# Side-Chain Choices in a Minibinder for Carboxypeptidase

The target is carboxypeptidase.

Target sequence: MIIGEDNGPQSWDKGRYKGIDHITMVVRDPKDGQLKISQSRGGEGVELSSLDSYLERKHAKGVKLYASDPLSEARDLLQERSQNKQQSHPASEHKPSQAHAAADAPSVLRENARGAEVRTLQQTLQQLGYKDAAGNELKADGAYGQRTSDAVKAFQRAHGLQDDGVVGRDTQAALKQAEKTPLLSEKTNPDHPLFNQALNKLEQLGPNAFANRQQLVNAAGHMTFGAKVSGMQRIDMVAQSKDGNGLFAVQGQPTDPAHQRIYTEKATAAERPLEQSSNAVRQDAQTQTQVQDQHEQQRSQTRSVG

Starting minibinder sequence: GLEAFLADFRRFLRERGASEEFYRKMERRFRRLLREEGVDASSEEALATAFLRFWHENEDEFRRHLGRYFRRNQ

The two are predicted to dock like this:
Amino acid sequence: MIIGEDNGPQSWDKGRYKGIDHITMVVRDPKDGQLKISQSRGGEGVELSSLDSYLERKHAKGVKLYASDPLSEARDLLQERSQNKQQSHPASEHKPSQAHAAADAPSVLRENARGAEVRTLQQTLQQLGYKDAAGNELKADGAYGQRTSDAVKAFQRAHGLQDDGVVGRDTQAALKQAEKTPLLSEKTNPDHPLFNQALNKLEQLGPNAFANRQQLVNAAGHMTFGAKVSGMQRIDMVAQSKDGNGLFAVQGQPTDPAHQRIYTEKATAAERPLEQSSNAVRQDAQTQTQVQDQHEQQRSQTRSVG
Amino acid sequence: GLEAFLADFRRFLRERGASEEFYRKMERRFRRLLREEGVDASSEEALATAFLRFWHENEDEFRRHLGRYFRRNQ
């Protein structure tokens, strides 16, 4: 059994959304026949320790733990992809087989493809804000080249798909869903009020803070995500670092030393597609609902020792 | 203004277990930052921006001297 640890966010771009930041295995110790934790100890090699002590220590620190059936997960991994690594929700999140629409090979788009379907794909990626590896806008020329492949890979990573640059069934479904899903910039998005606060504050930095409006909008989306995962409900102030390469967001009185504050690199914020940030905020909201539901179930089943 | 902010900052540090000596060290550094960057300390926005930068640049040192507060929130 594999146990993944979520030790909490280290920064708003890390922690919770890379999910697992540490992996351990449950093994049976041949010496005493007991279940033990096998994990690396900072370059000191592998150590076996009590499963009960491990669970108690991690729960006492508020670390979220996820377990998987290694045999089931190994089977799924071998069937789906040899190269892709799994995320933090181990037991039931991986499909047991290859996409059944592999028999729909004529609808798969990949490098060297040409035609109207490629042009439509390029227009969709362009509308969603996904660019080539150099950060240049995609041309909707109907030729699936390296630039189109790079933009597809960026979309795939943002949506938790295998980033192979191949538009198969799963990528097509995700693209269709993304087109239907309200962006943070849209009034129907539940987090639009926070996005609008970020946007207004970033606009107040002046016309030279970003190269263009799309970068400003991208930065507002990224800042909205950072605020959400840091537990902020509002943005009262935004500021730049001294060298202009960083952004701060603040909740509370800005001159109160106890205010909440977060920091991000401005280039990262400006380059992250608004759709990517909008999707991340939505996934965070869904994850928080699941965590709250599990907490309420745990509280009704086992009384907390207070 | 600056003096009101510094009074709040001193109280903030004291409430979190920092020594008066540490406050005086940070006060001197913050006043130097204000001078070197030409910050208009009568502007609340400029003062707040300077403090955000100051805290960010000195975050490791704050963390070491606010151990009770940071240990409690880790």
């Amino acid at each position: 059994m594999i146990i993944g640890e979520d030790n909490g966010p280290q920064s708003w771009d890390k922690g919770r959304y890379k999910g697992i930041d540490h992996i351990t295995m449950v093994v049976r110790d041949p010496k005493d026949g007991q279940l033990k934790i096998s994990q690396s100890r900072g370059g000191e090699g592998v150590e076996l320790s009590s499963l009960d002590s491990y669970l108690e220590r991690k729960h006492a620190k508020g670390v979220k733990l996820y377990a998987s059936d290694p045999l089931s997960e190994a089977r799924d991994l071998l069937q789906e992809r040899s190269q892709n690594k799994q995320q933090s929700h181990p037991a039931s999140e991986h499909k047991p087989s290859q996409a059944h629409a592999a028999a729909d090979a004529p609808s798969v788009l990949r490098e060297n493809a040409r035609g109207a379907e490629v042009r439509t794909l390029q227009q969709t990626l362009q509308q969603l804000g996904y660019k080539d590896a150099a950060g240049n806008e995609l041309k909707a020329d109907g030729a699936y080249g390296q630039r189109t492949s790079d933009a597809v890979k960026a979309f795939q990573r943002a949506h938790g798909l295998q980033d192979d640059g191949v538009v198969g069934r799963d990528t097509q479904a995700a693209l269709k869903q993304a087109e239907k899903t309200p962006l943070l910039s849209e009034k129907t998005n539940p987090d639009h009020p926070l996005f609008n606060q970020a946007l207004n504050k970033l606009e107040q930095l002046g016309p030279n803070a970003f190269a263009n409006r799309q970068q400003l909008v991208n930065a507002a989306g990224h800042m909205t995500f950072g605020a959400k995962v840091s537990g902020m409900q509002r943005i009262d102030m935004v500021a730049q670092s001294k060298d202009g390469n960083g952004l701060f967001a603040v909740q509370g009185q800005p001159t109160d030393p106890a205010h909440q504050r977060i920091y991000t690199e401005k280039a990262t914020a400006a380059e992250r597609p608004l759709e990517q940030s909008s999707n991340a905020v939505r996934q965070d909201a869904q994850t928080q609902t699941q965590v709250q539901d599990q907490h309420e179930q745990q509280r009704s089943q086992t009384r907390s020792v207070g | 203004g600056l003096e009101a902010f510094l009074a709040d900052f001193r109280r903030f540090l004291r409430e979190r277990g920092a020594s008066e000596e540490f406050y005086r060290k940070m006060e001197r550094r913050f006043r130097r930052l204000l001078r070197e960057e030409g910050v208009d300390a009568s502007s609340e926005e400029a003062l707040a921006t300077a403090f955000l930068r100051f805290w960010h640049e000195n975050e490791d040192e704050f963390r070491r001297h606010l151990g009770r507060y940071f240990r409690r929130n880790q």

All structures and binding outcomes here are predicted by a model, and none is measured in an assay.

## Helix 3 and the target's strands

The first candidate makes T49Q, L52Y and R64E in the starting design, our initial reference, and underperforms it severely in silico. All three positions lie on binder helix 3. T49 rests on target A239, while L52 sits among target M237, F248, V250, H259 and R261; R64 has no lasting partner. The mutant cannot be placed reliably on the target. Tyrosine may be too bulky and polar for leucine's largely hydrophobic site, although the mutations cannot be judged separately.

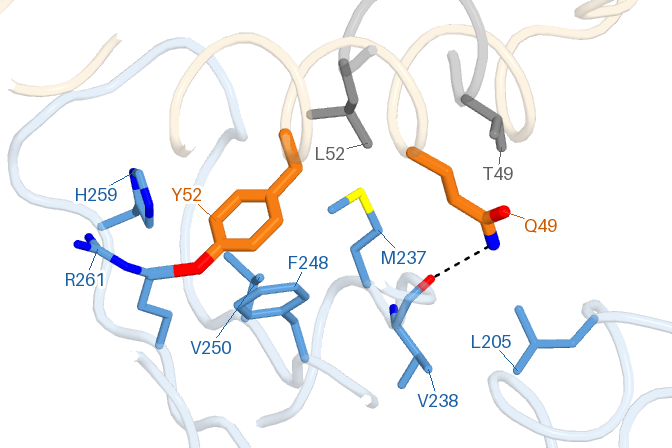
L52Y and T49Q, with old side chains gray, new ones orange, and target residues including M237, F248 and V250 blue. Throughout, dashed lines are the polar contacts of just the one model drawn; the text counts only contacts that most of the models share.

Pairing T49A with L52N is predicted to impair binding greatly. Again the model finds no convincing arrangement of the two proteins. Alanine shortens the side chain facing target A239, and asparagine puts an amide where leucine met target M237, F248 and V250. Asparagine is close to leucine in size, so any harm at position 52 probably comes from polarity.

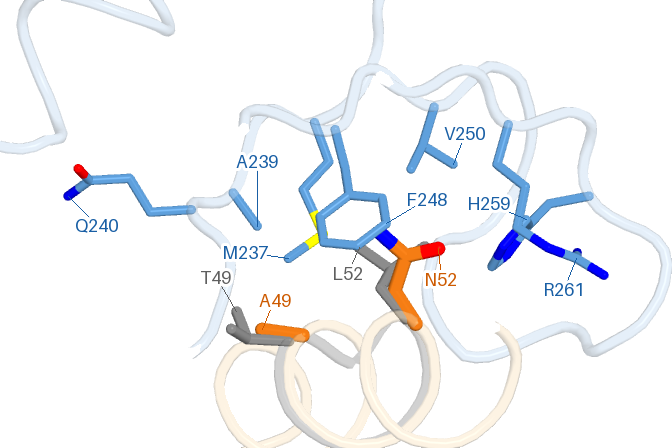
L52N and T49A, laid onto the reference pose near target M237, A239, F248 and V250.

The candidate with F5E, F51Q and R53W outperforms the reference by a wide margin in silico, and all three mutations carry forward. On helix 1, E5 keeps phenylalanine's contact with target T255. On helix 3, Q51 moves from target P257 and H259 to T255. W53, like arginine before it, hydrogen bonds to the target's Q240 backbone and lies against S241 and K242. The binder shifts, taking its W55 from target R261 to P257 and H259. These contacts do not clearly explain the gain, but a neutral indole may suit the lysine's hydrocarbon stem and positive tip better than arginine does.

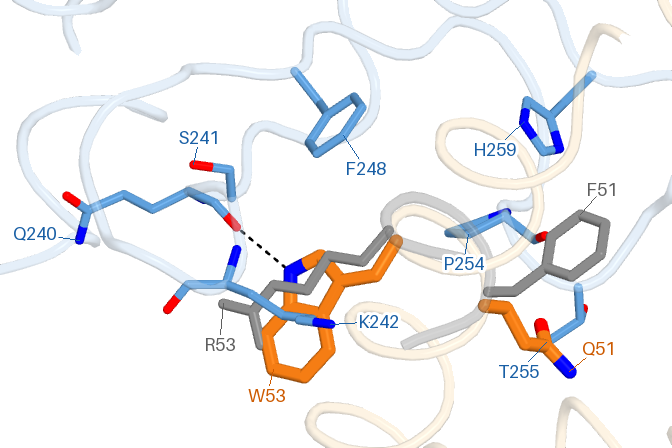
R53W and F51Q with target Q240, S241, K242, T255 and H259.

With L33H, W53V and R71M, the design is predicted to bind far worse. Binder L33, on helix 2, leans on target K242, whereas histidine makes no stable contact. V53 touches target F248 but gives up the Q240 hydrogen bond and the S241 and K242 contacts, and binder E57 loses its salt bridge to K242. Position 71 has no steady partner either way, so release of the target's K242 loop is the likely cause.

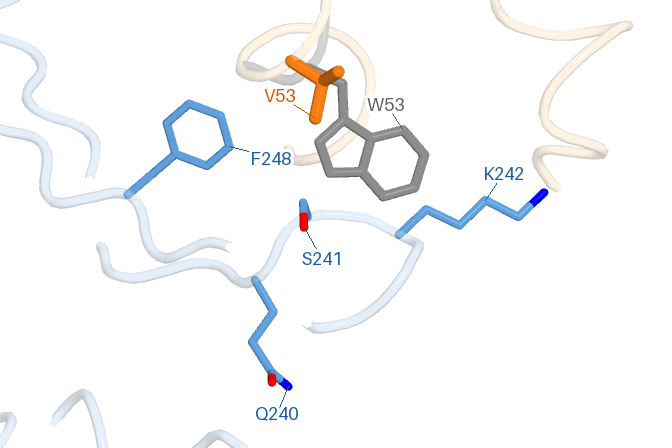
W53V beside target Q240, S241, K242 and F248.

L52K alone is predicted to be strongly deleterious. The reference leucine nestles among target M237, F248, V250, P254 and H259, while the lysine variant has no dependable bound structure. Burying a charge among nonpolar groups is costly. This single mutation supports the inference that the site needs a hydrophobic side chain, as the tyrosine and asparagine candidates also suggest.

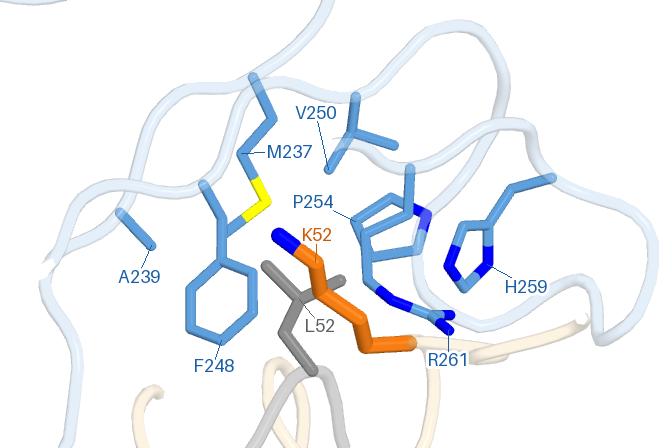
L52K, laid onto the reference pose among target M237, F248, V250 and P254.

## The target's loops and neighboring strand residues

Combining F12Y, L33Y and W53N gives a candidate that is inferior by the score. On helix 1, Y12 keeps target P257 and adds A258, while Y33 stays on target K242. N53 still meets target S241 and K242, but its hydrogen bond moves from the Q240 backbone to that of K242. The binder shifts, and its Q51, L52 and W55 lose target T255, P254 and P257, respectively. A small amide may be a poor substitute for the broad indole, though the tyrosines could also contribute.

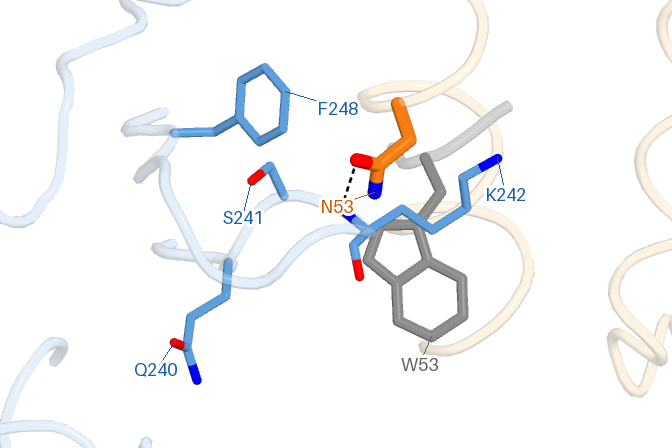
W53N with target Q240, S241, K242 and F248.

Next come H56L and E59Y on helix 3, which together underperform badly in silico. Binder H56 touches target F248 and Y263, but leucine reaches only F248. Binder E59 forms salt bridges with target K14 and R261, despite lying near the negative D13, whereas tyrosine holds no steady contact. Losing the aromatic contact, the charge pairs or both could account for the result.

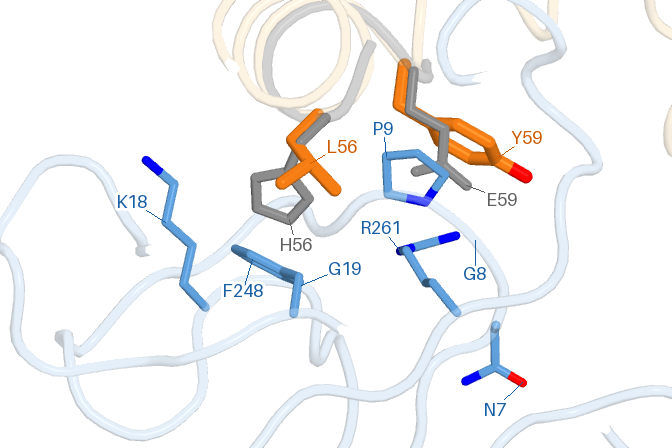
H56L and E59Y near target K18, F248 and R261, with the old binder laid onto the new pose.

The set A48M, W55L and R71W is predicted to be neutral, so the reference stands. On helix 3, M48 touches target M237 and P254 just as alanine does. L55 gives up tryptophan's packing against target P257 and H259 and, in a shifted pose, makes a backbone hydrogen bond to R261. Position 71 remains disengaged. Positions 48 and 55 appear to tolerate other hydrophobic residues, at least in this combination.

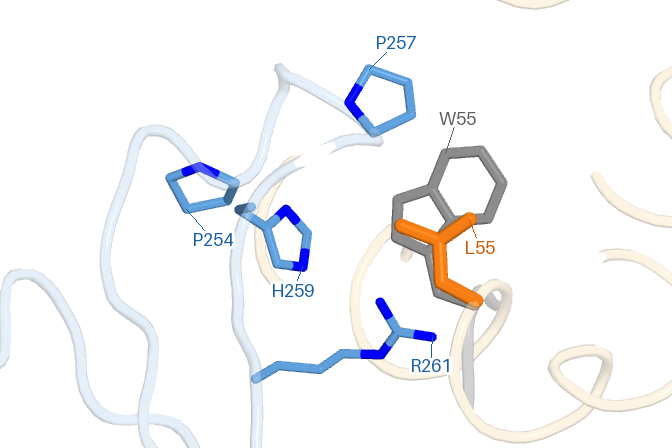
W55L with target P254, P257, H259 and R261.

Q51F, which restores the starting residue, is predicted to improve binding and gives the new reference. Glutamine touches only target T255, while phenylalanine covers P254 as well. Helix 1 also engages further: binder F12 adds target T255 and D256, and binder R16 forms a salt bridge with D256, although L52 loses target P254. A nonpolar ring plausibly suits this proline-containing loop better than an amide does.

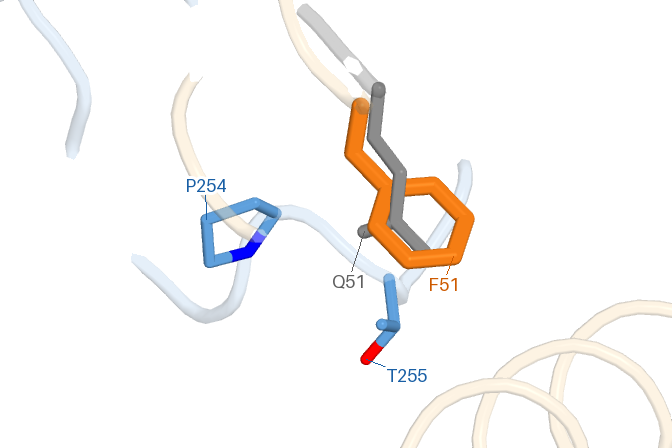
Q51F beside target P254 and T255.

Shortening a helix 3 acid with E57D leaves predicted binding about the same, and the mutation is not kept. Aspartate preserves glutamate's salt bridge to target K242, although binder E37 loses its own bridge to that lysine. Position 57 seems to accept either length of acid.

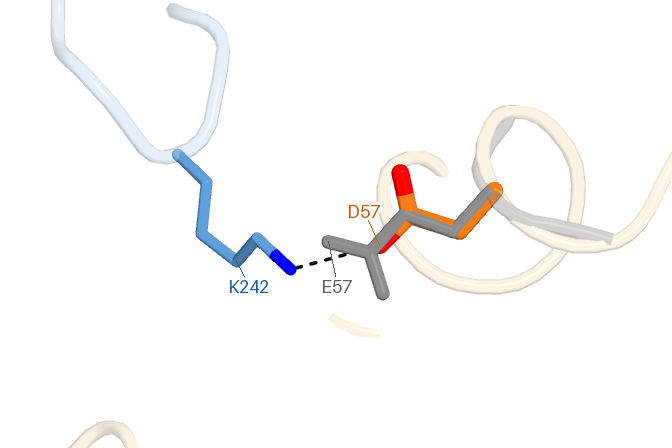
E57D beside target K242.

The candidate carrying F12Y and L52P is far inferior by the score. Y12 retains target T255, D256 and P257 and adds Q253. P52 keeps target M237 and F248 but loses V250, and the binder shifts. Proline reaches less far than leucine and lacks the backbone NH that a helix uses for hydrogen bonding, which makes it the likelier cause, though F12Y is not tested alone.

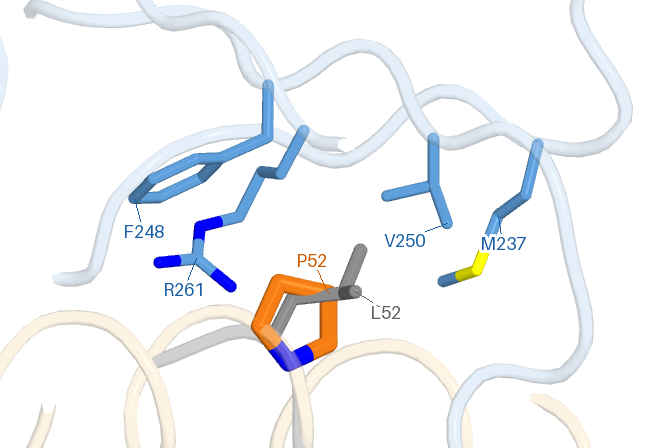
L52P with target M237, F248, V250 and R261, the old binder laid onto the new pose.

Together, W53R, W55Y and H56L are predicted to impair binding sharply. R53 only grazes target K242, without tryptophan's hold on Q240 and S241, and L56 again lacks target Y263. Y55 keeps tryptophan's contacts, including a hydrogen bond to the target's P254 backbone, and adds another to the T255 backbone along with packing against D256. Those additions apparently cannot offset the losses, which include the contacts of binder F12 and R16 with target P257.

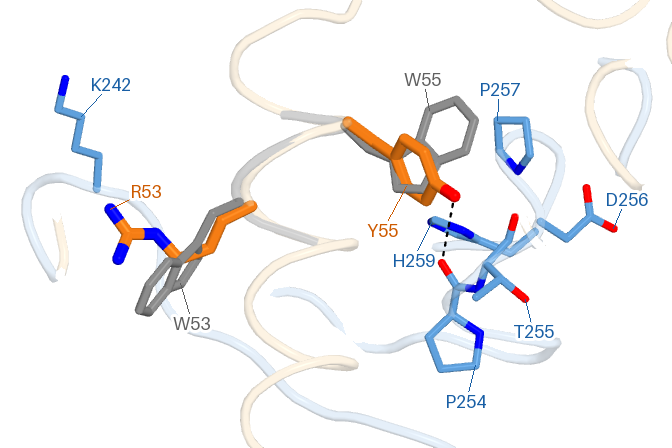
W55Y and W53R near target K242, P254, T255 and P257, with the old binder laid onto the new pose.

## Helix 1 and the rim of the interface

A candidate with F12R and H56I is predicted to bind worse. R12 maintains phenylalanine's contacts with target T255, D256 and P257 and gains a salt bridge to D256. I56 keeps target F248 but exchanges Y263 for R261, and binder A48 slips off target P254. As with leucine, an aliphatic residue at position 56 loses Y263, suggesting that histidine's ring is useful there. A new salt bridge does not guarantee a better design.

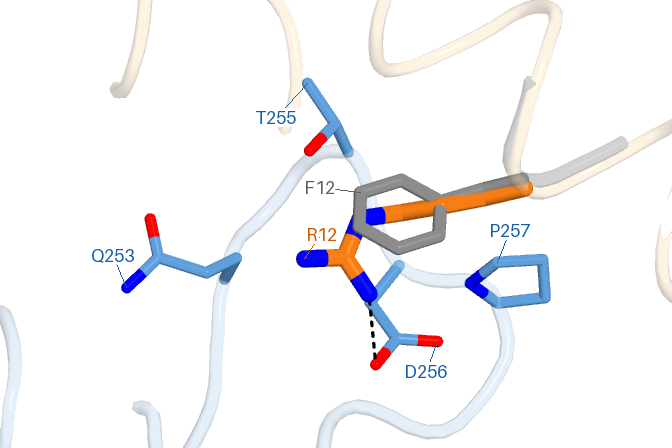
F12R with target Q253, T255, D256 and P257, the old binder laid onto the new pose.

E5F, A48K and W53Q are jointly predicted to be highly deleterious. F5 settles against target T255, which glutamate only brushes. K48 retains target M237 and P254 but brings a charge to those nonpolar residues. Q53 loses target S241 and, like asparagine, bonds to the backbone of K242 instead of Q240. Binder W55 also loses its hydrogen bond to target P254. Either the added lysine or the missing indole could be responsible.

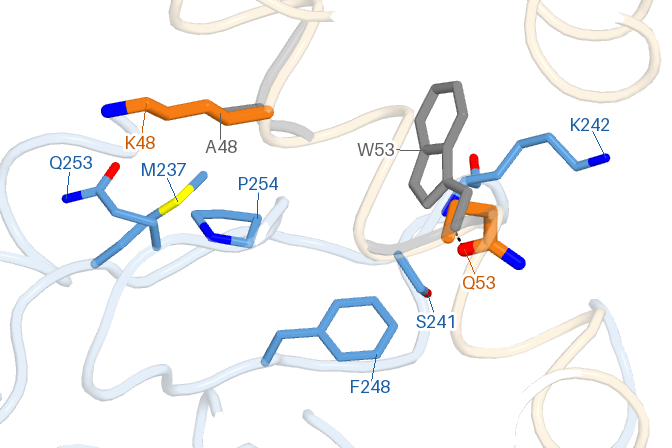
W53Q and A48K near target M237, S241, K242 and P254, with the old binder laid onto the new pose.

Near the binder's C terminus, F70M and Q74E perform on a par with the reference in silico and are not retained. Both phenylalanine and methionine merely skim target P257. Residue 74 trades glancing contacts with target S230 and Q260 for equally faint ones with target D13, K14, G15 and K18. Such marginal contacts fit the unchanged outcome.

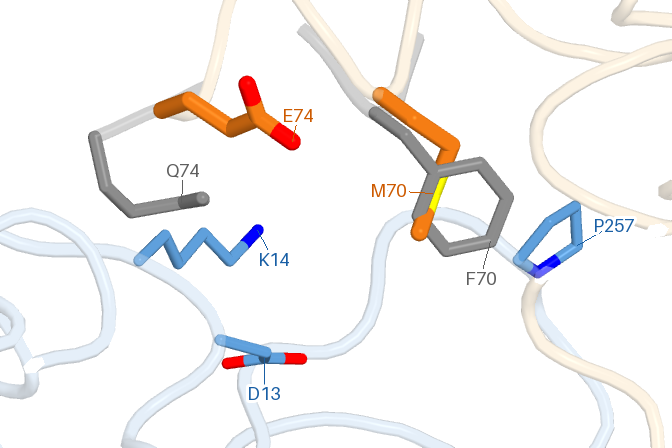
Q74E and F70M with target D13, K14 and P257, the old binder laid onto the new pose.

The combination of E5F and F70L is superior by the score and becomes the reference. Where glutamate hardly reaches target T255, F5 lies against both T255 and P257, while L70 gives up a faint P257 contact. The pose adjusts so that binder D8 and F9 meet target P257, and F12 trades target T255 and D256 for A258. The salt bridge from binder R16 to target D256 disappears. Aromatic packing around P257 is a plausible source of the gain, although neither mutation is isolated.

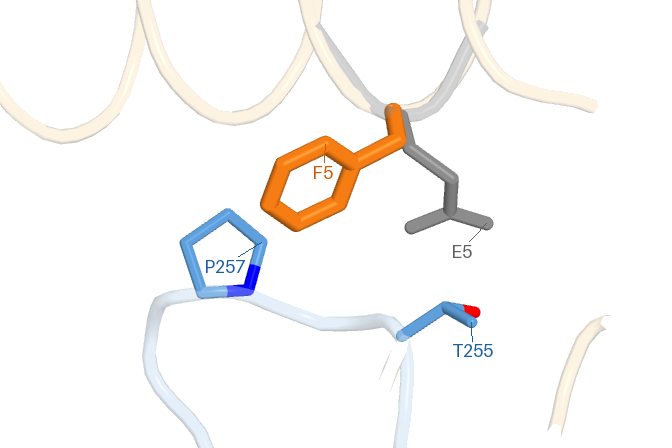
E5F beside target T255 and P257, with the old binder laid onto the new pose.

Introducing R16I on helix 1 and L33Q on helix 2 yields a design predicted to bind much worse. In the reference, R16 lightly touches target A258 and L33 lightly touches target K242. Neither replacement holds a contact, and the binder adopts a different pose. Such small losses do not explain so large an effect; these residues may help to position the binder's own helices.

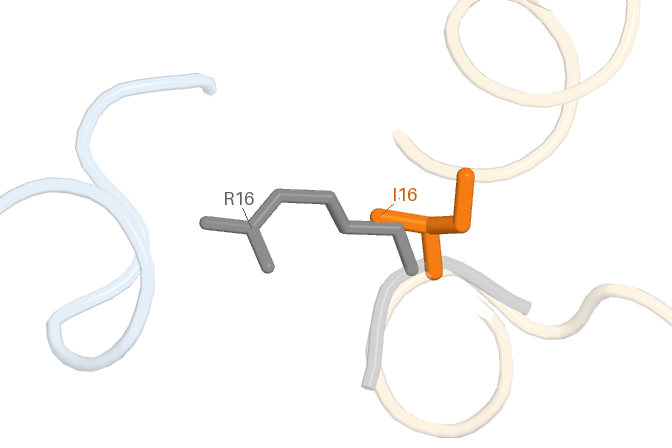
R16I, with the old binder laid onto the new pose and no target residue near enough to draw.

## The interface as a whole

The best design is the reference produced by E5F and F70L: GLEAFLADFRRFLRERGASEEFYRKMERRFRRLLREEGVDASSEEALATAFLWFWHENEDEFRRHLGRYLRRNQ

It far outperforms the starting design in silico, and its interface is modelled with confidence. Because positions 5 and 51 have returned to phenylalanine, it differs from the start only by R53W and F70L. Of these, only W53 holds a steady contact with the target, making it the more probable source of the advantage.

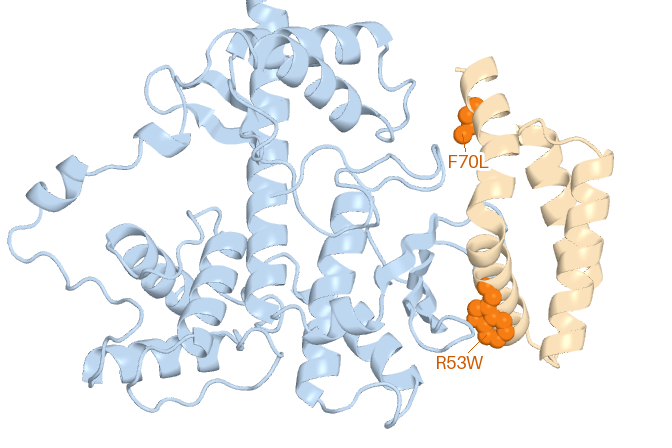
The final complex, with the target pale blue, the binder pale orange and side chains that differ from the start as orange spheres.

The predictions favor a binder that covers the target's strands and holds both nearby loops. On helix 3, they favor leucine at 52 against target F248 and V250, tryptophan at 53 along target Q240 to K242, and histidine at 56 against target F248 and Y263, although the evidence for 53 and 56 comes from combined mutations. Phenylalanine at 51, probably helped by those at 5, 9 and 12, suits the target loop around P257. Acids at 37 and 57 pair with target K242, and either glutamate or aspartate serves at 57.

Binder positions 48, 55, 70, 71 and 74 show some latitude. The predictions argue against charged or polar residues and proline at 52, smaller or positive residues at 53, and aliphatic residues at 56. They also suggest caution in replacing binder R16, L33 or E59, even though these lie outside the main contacts of the final interface.